The target is a DUF2922 domain-containing protein from Bacillales: MVKVLQLQFKTASDKNYTLSVDAPKDSLTEQEISNAMVAIIDSEVFLVRGEPIATIKGAQIVDRQVTEYLVQA

The starting nanobody, numbered sequentially along its chain, is: EVQLVESGGGLVQPGGSLTLSCAASGSISSLDVMAWYRQAPGKKRELVAGIGFVNLTNYADSVKGRFTISRDNAKNSVYLQMNSLRAEDTAVYYCAVYDYEYRRGWHWGQGTLVTVSS

Predicted structure:
């Protein structure tokens, strides 16, 4: 199983920025994800292409599961 | 209350290396933002490096390629590996954490002095 957490932001100039997390901990809650995104914005430490991250656009988990079948005729 | 204690500062020659460590004496979360700042005499405190959720990092232009920030959440610690040190890197280095949940602000250590001189 492979999960990817995608944290979606807007920069100060209204451009998209998505931070992807491979294999996030299963125990992350929506509130924890929101708080982490707020901390990224409010700390003002991080820049994308030289400009601040300004707003949260959204967040999602993409959880891909593959079931392989042995198909014999 | 989170308390931050820096260590690893000292005197080093130009071109040398140092590793700064910062230990937190409270609960910190992998969701917090942690950073190293520095202040040289007569200058404003400036960001050196920051690390956030999922090891999102940022570095001041003056240290890119020479300094590396990292964290060990199991030890409540953040580190700054400083390589290729220059006289301009002489400063008091402060560890800081941005507490996203309880106090909604920065918490600072007392600082550790790094002197780069022959």
């Amino acid at each position: 199983m492979v999960k990817v957490l995608q944290l979606q932001f807007k920069t100060a100039s209204d451009k998209n920025y998505t931070l992807s997390v491979d294999a996030p901990k299963d125990s992350l809650t929506e509130q924890e994800i929101s708080n982490a995104m707020v901390a990224i914005i409010d700390s003002e430490v991080f820049l994308v292409r030289g400009e601040p991250i300004a707003t949260i656009k959204g967040a999602q988990i993409v959880d891909r599961q593959v079931t392989e079948y042995l198909v014999q005729a | 209350e989170v308390q931050l204690v820096e260590s690893g500062g000292g005197l080093v020659q130009p071109g040398g290396s140092l590793t700064l460590s910062c230990a937190a004496s409270g609960s910190i979360s992998s969701l917090d933002v942690m950073a190293w700042y520095r202040q040289a005499p007569g200058k404003k405190r400036e960001l050196v490096a920051g690390i956030g959720f999922v090891n999102l990092t940022n570095y001041a232009d003056s240290v890119k390629g020479r300094f590396t920030i990292s964290r060990d959440n199991a030890k409540n610690s953040v580190y700054l590996q400083m390589n290729s040190l220059r006289a301009e890197d002489t400063a008091v280095y402060y560890c800081a954490v941005y507490d996203y949940e309880y106090r909604r602000g920065w918490h600072w250590g007392q600082g550790t002095l790094v002197t780069v001189s022959s």

All structures here are modeled, and every effect on binding is a prediction rather than a measurement.

The first candidate puts tyrosine in place of the binder's Phe53, isoleucine for Leu56, valine for Asn58 and lysine for Arg104: unfavorable for predicted binding. In the starting design, Phe53 rests on target Leu7 and Ala36, Leu56 meets target Leu19, Ile40 and Phe46, and Asn58 hydrogen-bonds to the backbone of target Val45. A hydroxyl may suit this nonpolar patch poorly, but the variant cannot be placed reliably and no mutation is isolated. The starting design remains the template.

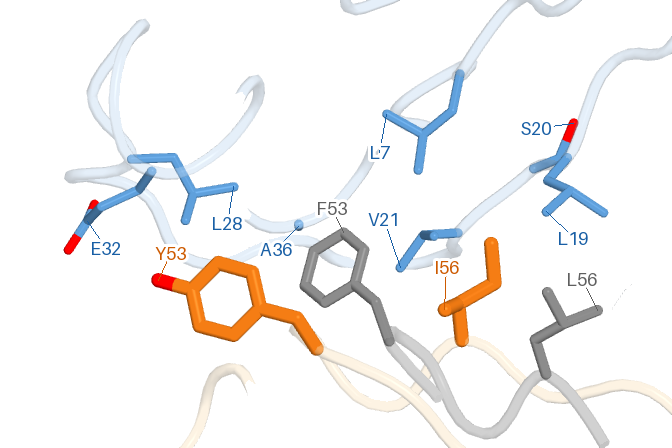
Tyrosine for Phe53 and isoleucine for Leu56, old side chains gray and new orange, with target residues including Leu7, Leu19 and Ala36 in blue. Here and below, any dashes link polar atoms that lie close in one sampled model; the description keeps to bonds found in a majority of the models.

Given arginine in place of Tyr102, the variant is expected to roughly equal the template in binding. Neither side chain at this CDR3 position holds a steady contact, so the added charge apparently finds no partner.

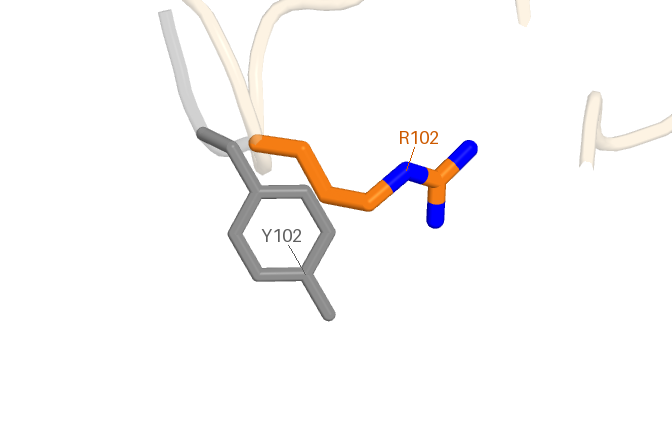
Arginine for Tyr102, with no target residue near enough to draw.

The candidate with methionine in place of Phe53 is predicted to keep about the template's affinity. Methionine retains this CDR2 position's contacts with target Leu7 and Ala36 and also reaches target Ile40. A flexible nonpolar chain seems able to stand in for the ring.

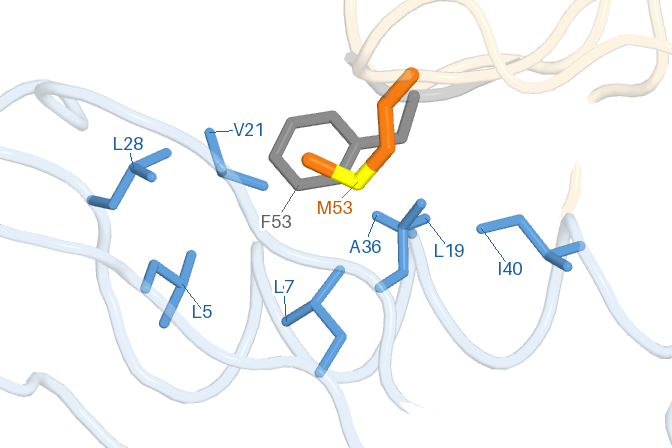
Methionine for Phe53, near target Leu7, Ala36 and Ile40.

Modeled binding, given methionine in place of Leu31, stays about level. This CDR1 residue keeps target Ala36 and trades target Glu32 for Leu28, while the binder's Phe53 shifts from target Ala36 to Val21. The packing appears merely rearranged.

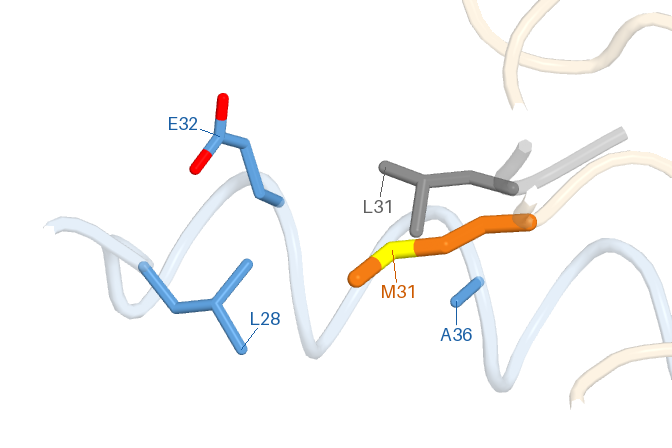
Methionine for Leu31, near target Leu28, Glu32 and Ala36.

With tryptophan in place of Leu56 and asparagine for Tyr98, predicted binding falls. Tryptophan may crowd target Leu19, Ile40 and Phe46, while asparagine probably cannot replace the CDR3 ring lying on target Ala39, Asp42 and Ser43. The new contacts are uncertain, and either mutation could be responsible.

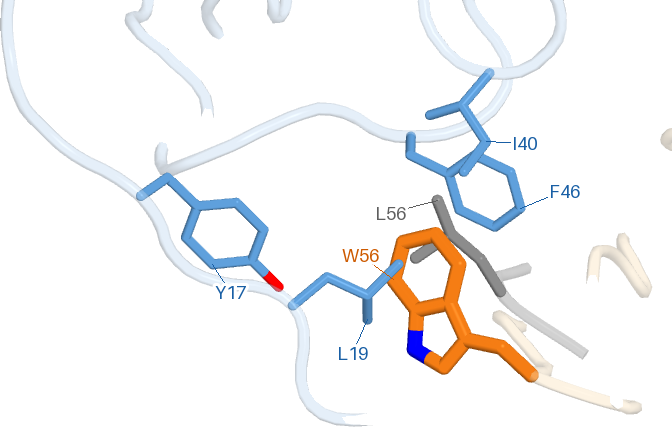
Tryptophan for Leu56, near target Tyr17, Leu19, Ile40 and Phe46.

Phenylalanine in place of Leu31, leucine for Val54, isoleucine for Leu56 and alanine for Asn58: little predicted effect. Phe31 adds target Leu28 and Leu54 reaches target Pro24, but both Leu54 and Ile56 lose target Leu19. Ala58 still touches target Val45 and Phe46 without the backbone hydrogen bond, suggesting that this bond is dispensable or its loss offset.

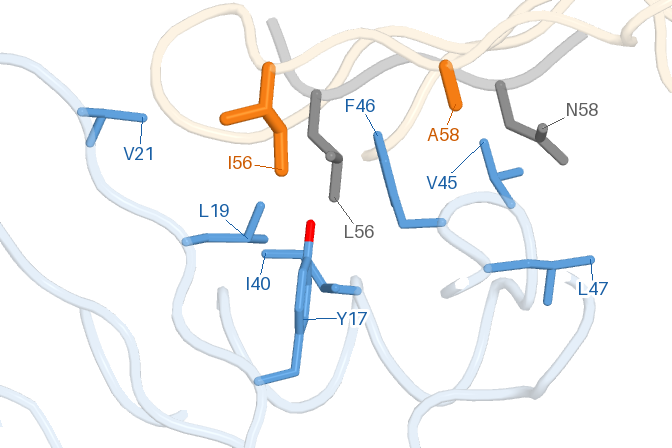
Isoleucine for Leu56 and alanine for Asn58, near target Ile40, Val45 and Phe46.

Given lysine in place of Gly52, glutamate for Tyr98, asparagine for Arg104 and serine for Trp106, the candidate is expected to fall far short of the template. No dependable arrangement emerges. Lysine may force a charge against target Phe46, which glycine only grazes, glutamate may repel target Asp42, and serine probably forfeits tryptophan's packing against target Ser43 and Val45.

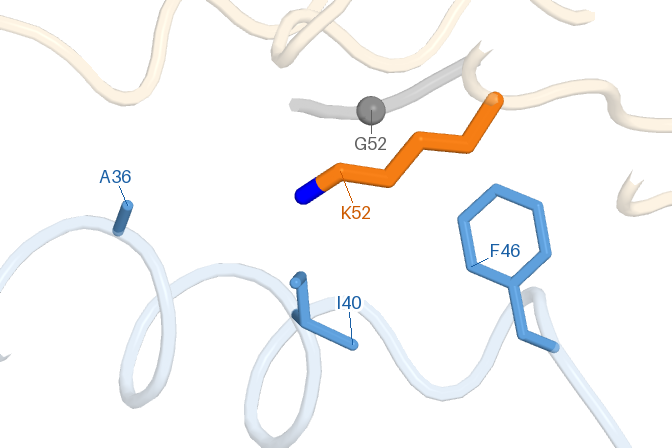
Lysine for Gly52, near target Ala36, Ile40 and Phe46.

The variant with threonine in place of Tyr98 is predicted to lose affinity. Its placement is uncertain, but a short, branched side chain probably cannot span Ala39, Asp42 and Ser43 on the target helix as the ring does.

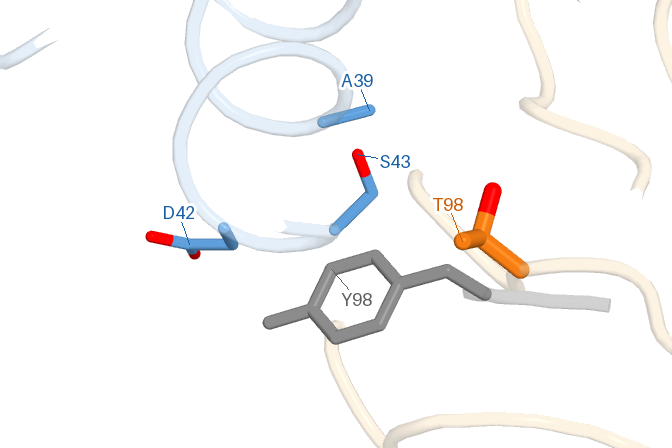
Threonine for Tyr98, near target Ala39, Asp42 and Ser43.

Computed binding, given alanine in place of Gly52 and leucine for Val54, rises. Alanine settles against target Ile40 and Phe46, plausibly filling a small nonpolar gap with its methyl group. Leu54 keeps target Val21 and gives up target Leu19. Their contributions cannot be separated, and both enter the new template.

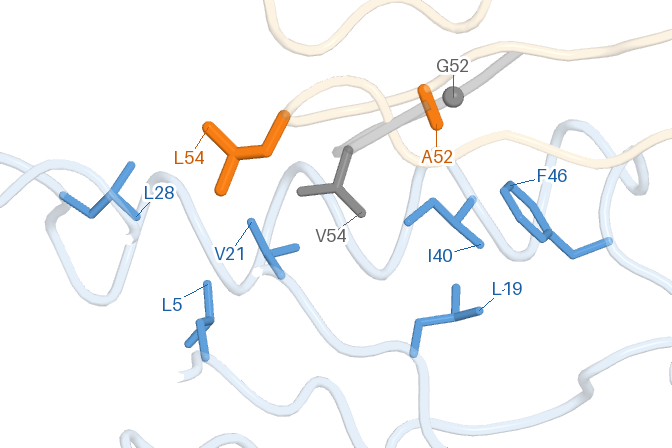
Leucine for Val54 and alanine for Gly52, near target Val21, Ile40 and Phe46.

With isoleucine in place of Tyr100, predicted binding stays about level. Tyrosine now touches target Asn35, Val38 and Ala39, whereas isoleucine keeps only Ala39. The ring's wider reach seems to add little.

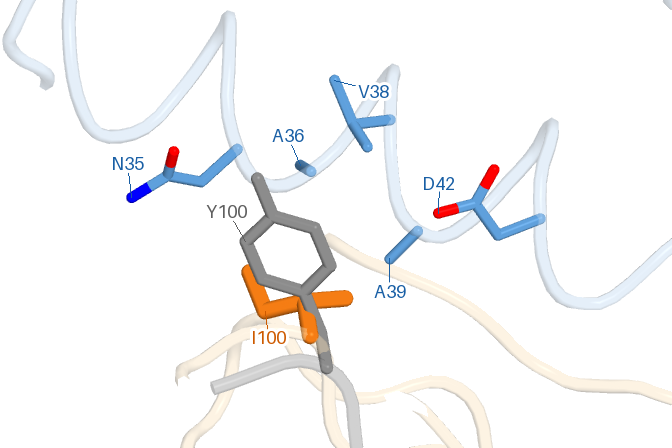
Isoleucine for Tyr100, near target Asn35, Val38 and Ala39.

Isoleucine in place of Leu31 and asparagine for Phe53: unfavorable in the model. Position 31 loses target Asn35 and Ala36, while position 53 leaves target Leu28 and only brushes Ala36. Thinner nonpolar cover around target Ala36 is a likely cause.

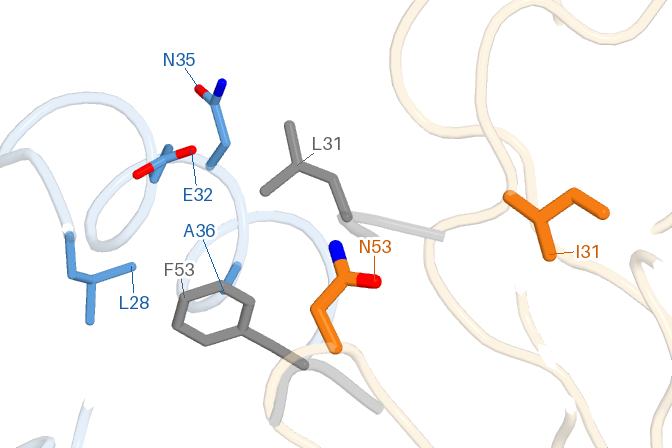
Asparagine for Phe53 and isoleucine for Leu31, near target Leu28, Asn35 and Ala36.

Given histidine in place of Val33, leucine for Phe53, tryptophan for Leu54 and isoleucine for Leu56, the candidate is expected to bind far more weakly than the template. Val33 fits against target Ala39, Ser43 and Val45, and Leu54 against target Val21. Bulky rings may overfill these sites, although no reliable structure confirms this.

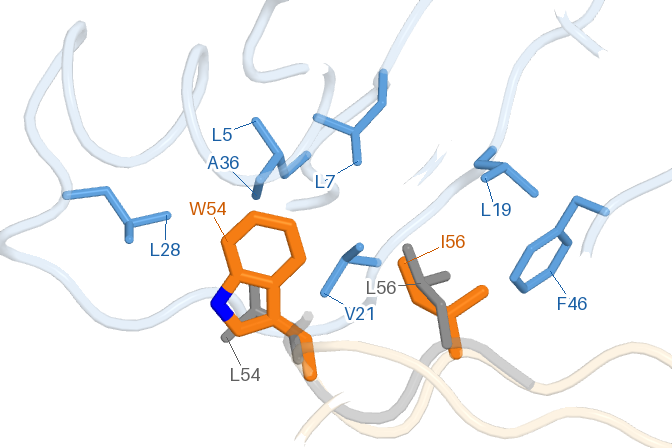
Isoleucine for Leu56 and tryptophan for Leu54, near target Leu19, Val21 and Phe46.

The variant with phenylalanine in place of Leu31 is predicted to roughly keep the template's affinity. The ring retains target Asn35 and Ala36 and adds Glu32, and the binder's Arg104 forms a salt bridge with target Asp42. The contacts do not explain why no gain follows.

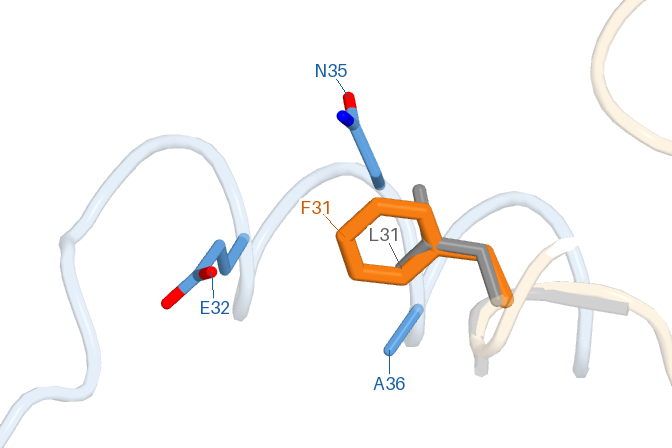
Phenylalanine for Leu31, near target Glu32, Asn35 and Ala36.

Modeled binding, given arginine in place of Ser30, phenylalanine for Leu31, aspartate for Tyr102 and leucine for Trp106, rises. Where serine has no steady partner, Arg30 forms a salt bridge with target Glu32, and Phe31 lies against target Glu32 and Asn35. Asp102 holds no steady contact, and Leu106 only skims target Ser43 and Val45. The charge pair is a plausible but unproven source of the gain. All four mutations join the template.

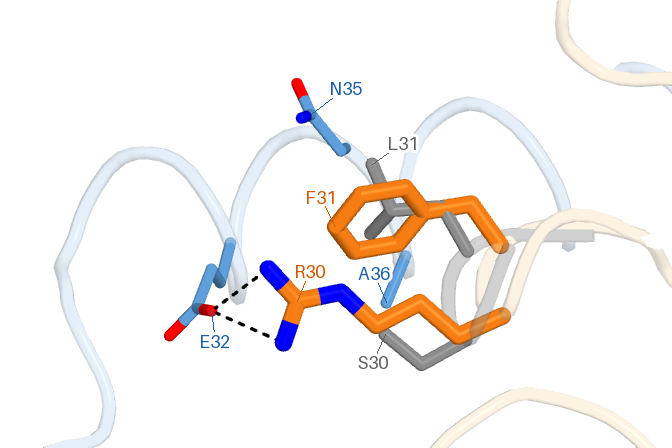
Phenylalanine for Leu31 and arginine for Ser30, near target Glu32, Asn35 and Ala36.

With serine in place of Gly50 and arginine for Tyr98, predicted binding falls sharply. Ser50 hydrogen-bonds to the backbone of target Val45, a residue glycine only grazes, and Arg98 forms a salt bridge with target Asp42. However, Arg30 loses its bridge to target Glu32, and Phe31 loses its packing. The new polar contacts may come at the cost of displacing CDR1.

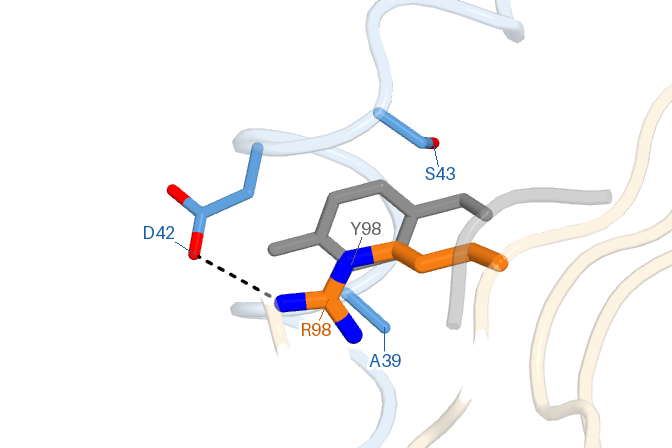
Arginine for Tyr98, near target Ala39, Asp42 and Ser43.

Tryptophan in place of Asn58: favorable for predicted binding. The indole keeps target Phe46, adds target Leu47, and hydrogen-bonds to that residue's backbone instead of Val45's. A broad ring with a hydrogen-bond donor seems well suited to this nonpolar loop, and the mutation is kept.

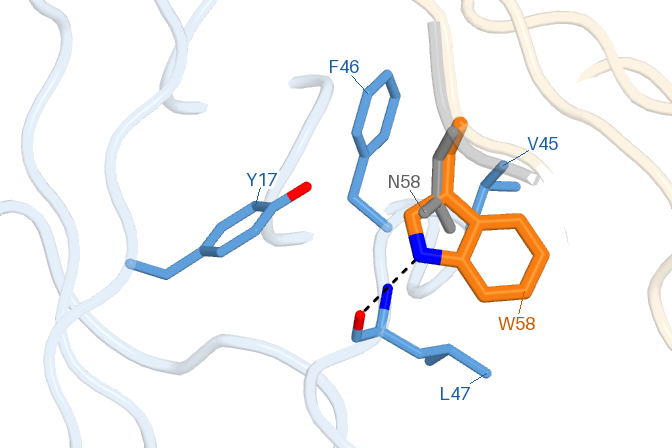
Tryptophan for Asn58, near target Val45, Phe46 and Leu47.

The best design, predicted to bind far better than the start, carries Arg30, Phe31, Ala52, Leu54, Trp58, Asp102 and Leu106: EVQLVESGGGLVQPGGSLTLSCAASGSISRFDVMAWYRQAPGKKRELVAGIAFLNLTWYADSVKGRFTISRDNAKNSVYLQMNSLRAEDTAVYYCAVYDYEDRRGLHWGQGTLVTVSS

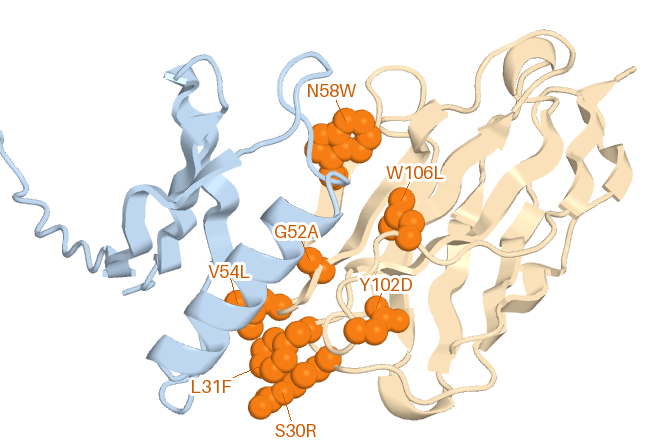
The final complex, target pale blue and binder pale orange, with side chains that differ from the start as orange spheres.

The predictions favor a nonpolar CDR2 of well-matched sizes: small Ala52 against target Ile40 and Phe46, phenylalanine or methionine at 53, leucines at 54 and 56 near target Val21, and Trp58 on the target's Phe46 and Leu47 loop. Along the target helix, they favor keeping the binder's Val33 and aromatic Tyr98, with Arg30 facing target Glu32 and leucine, methionine or phenylalanine at 31. Binder positions 100, 102 and 106 appear more tolerant. They disfavor threonine at 98, and every other replacement tried there also belongs to a candidate predicted to be weaker. On the less certain evidence of combined mutations, they also argue against charge at 52, polar groups at 53 and bulky rings at 33, 54 or 56.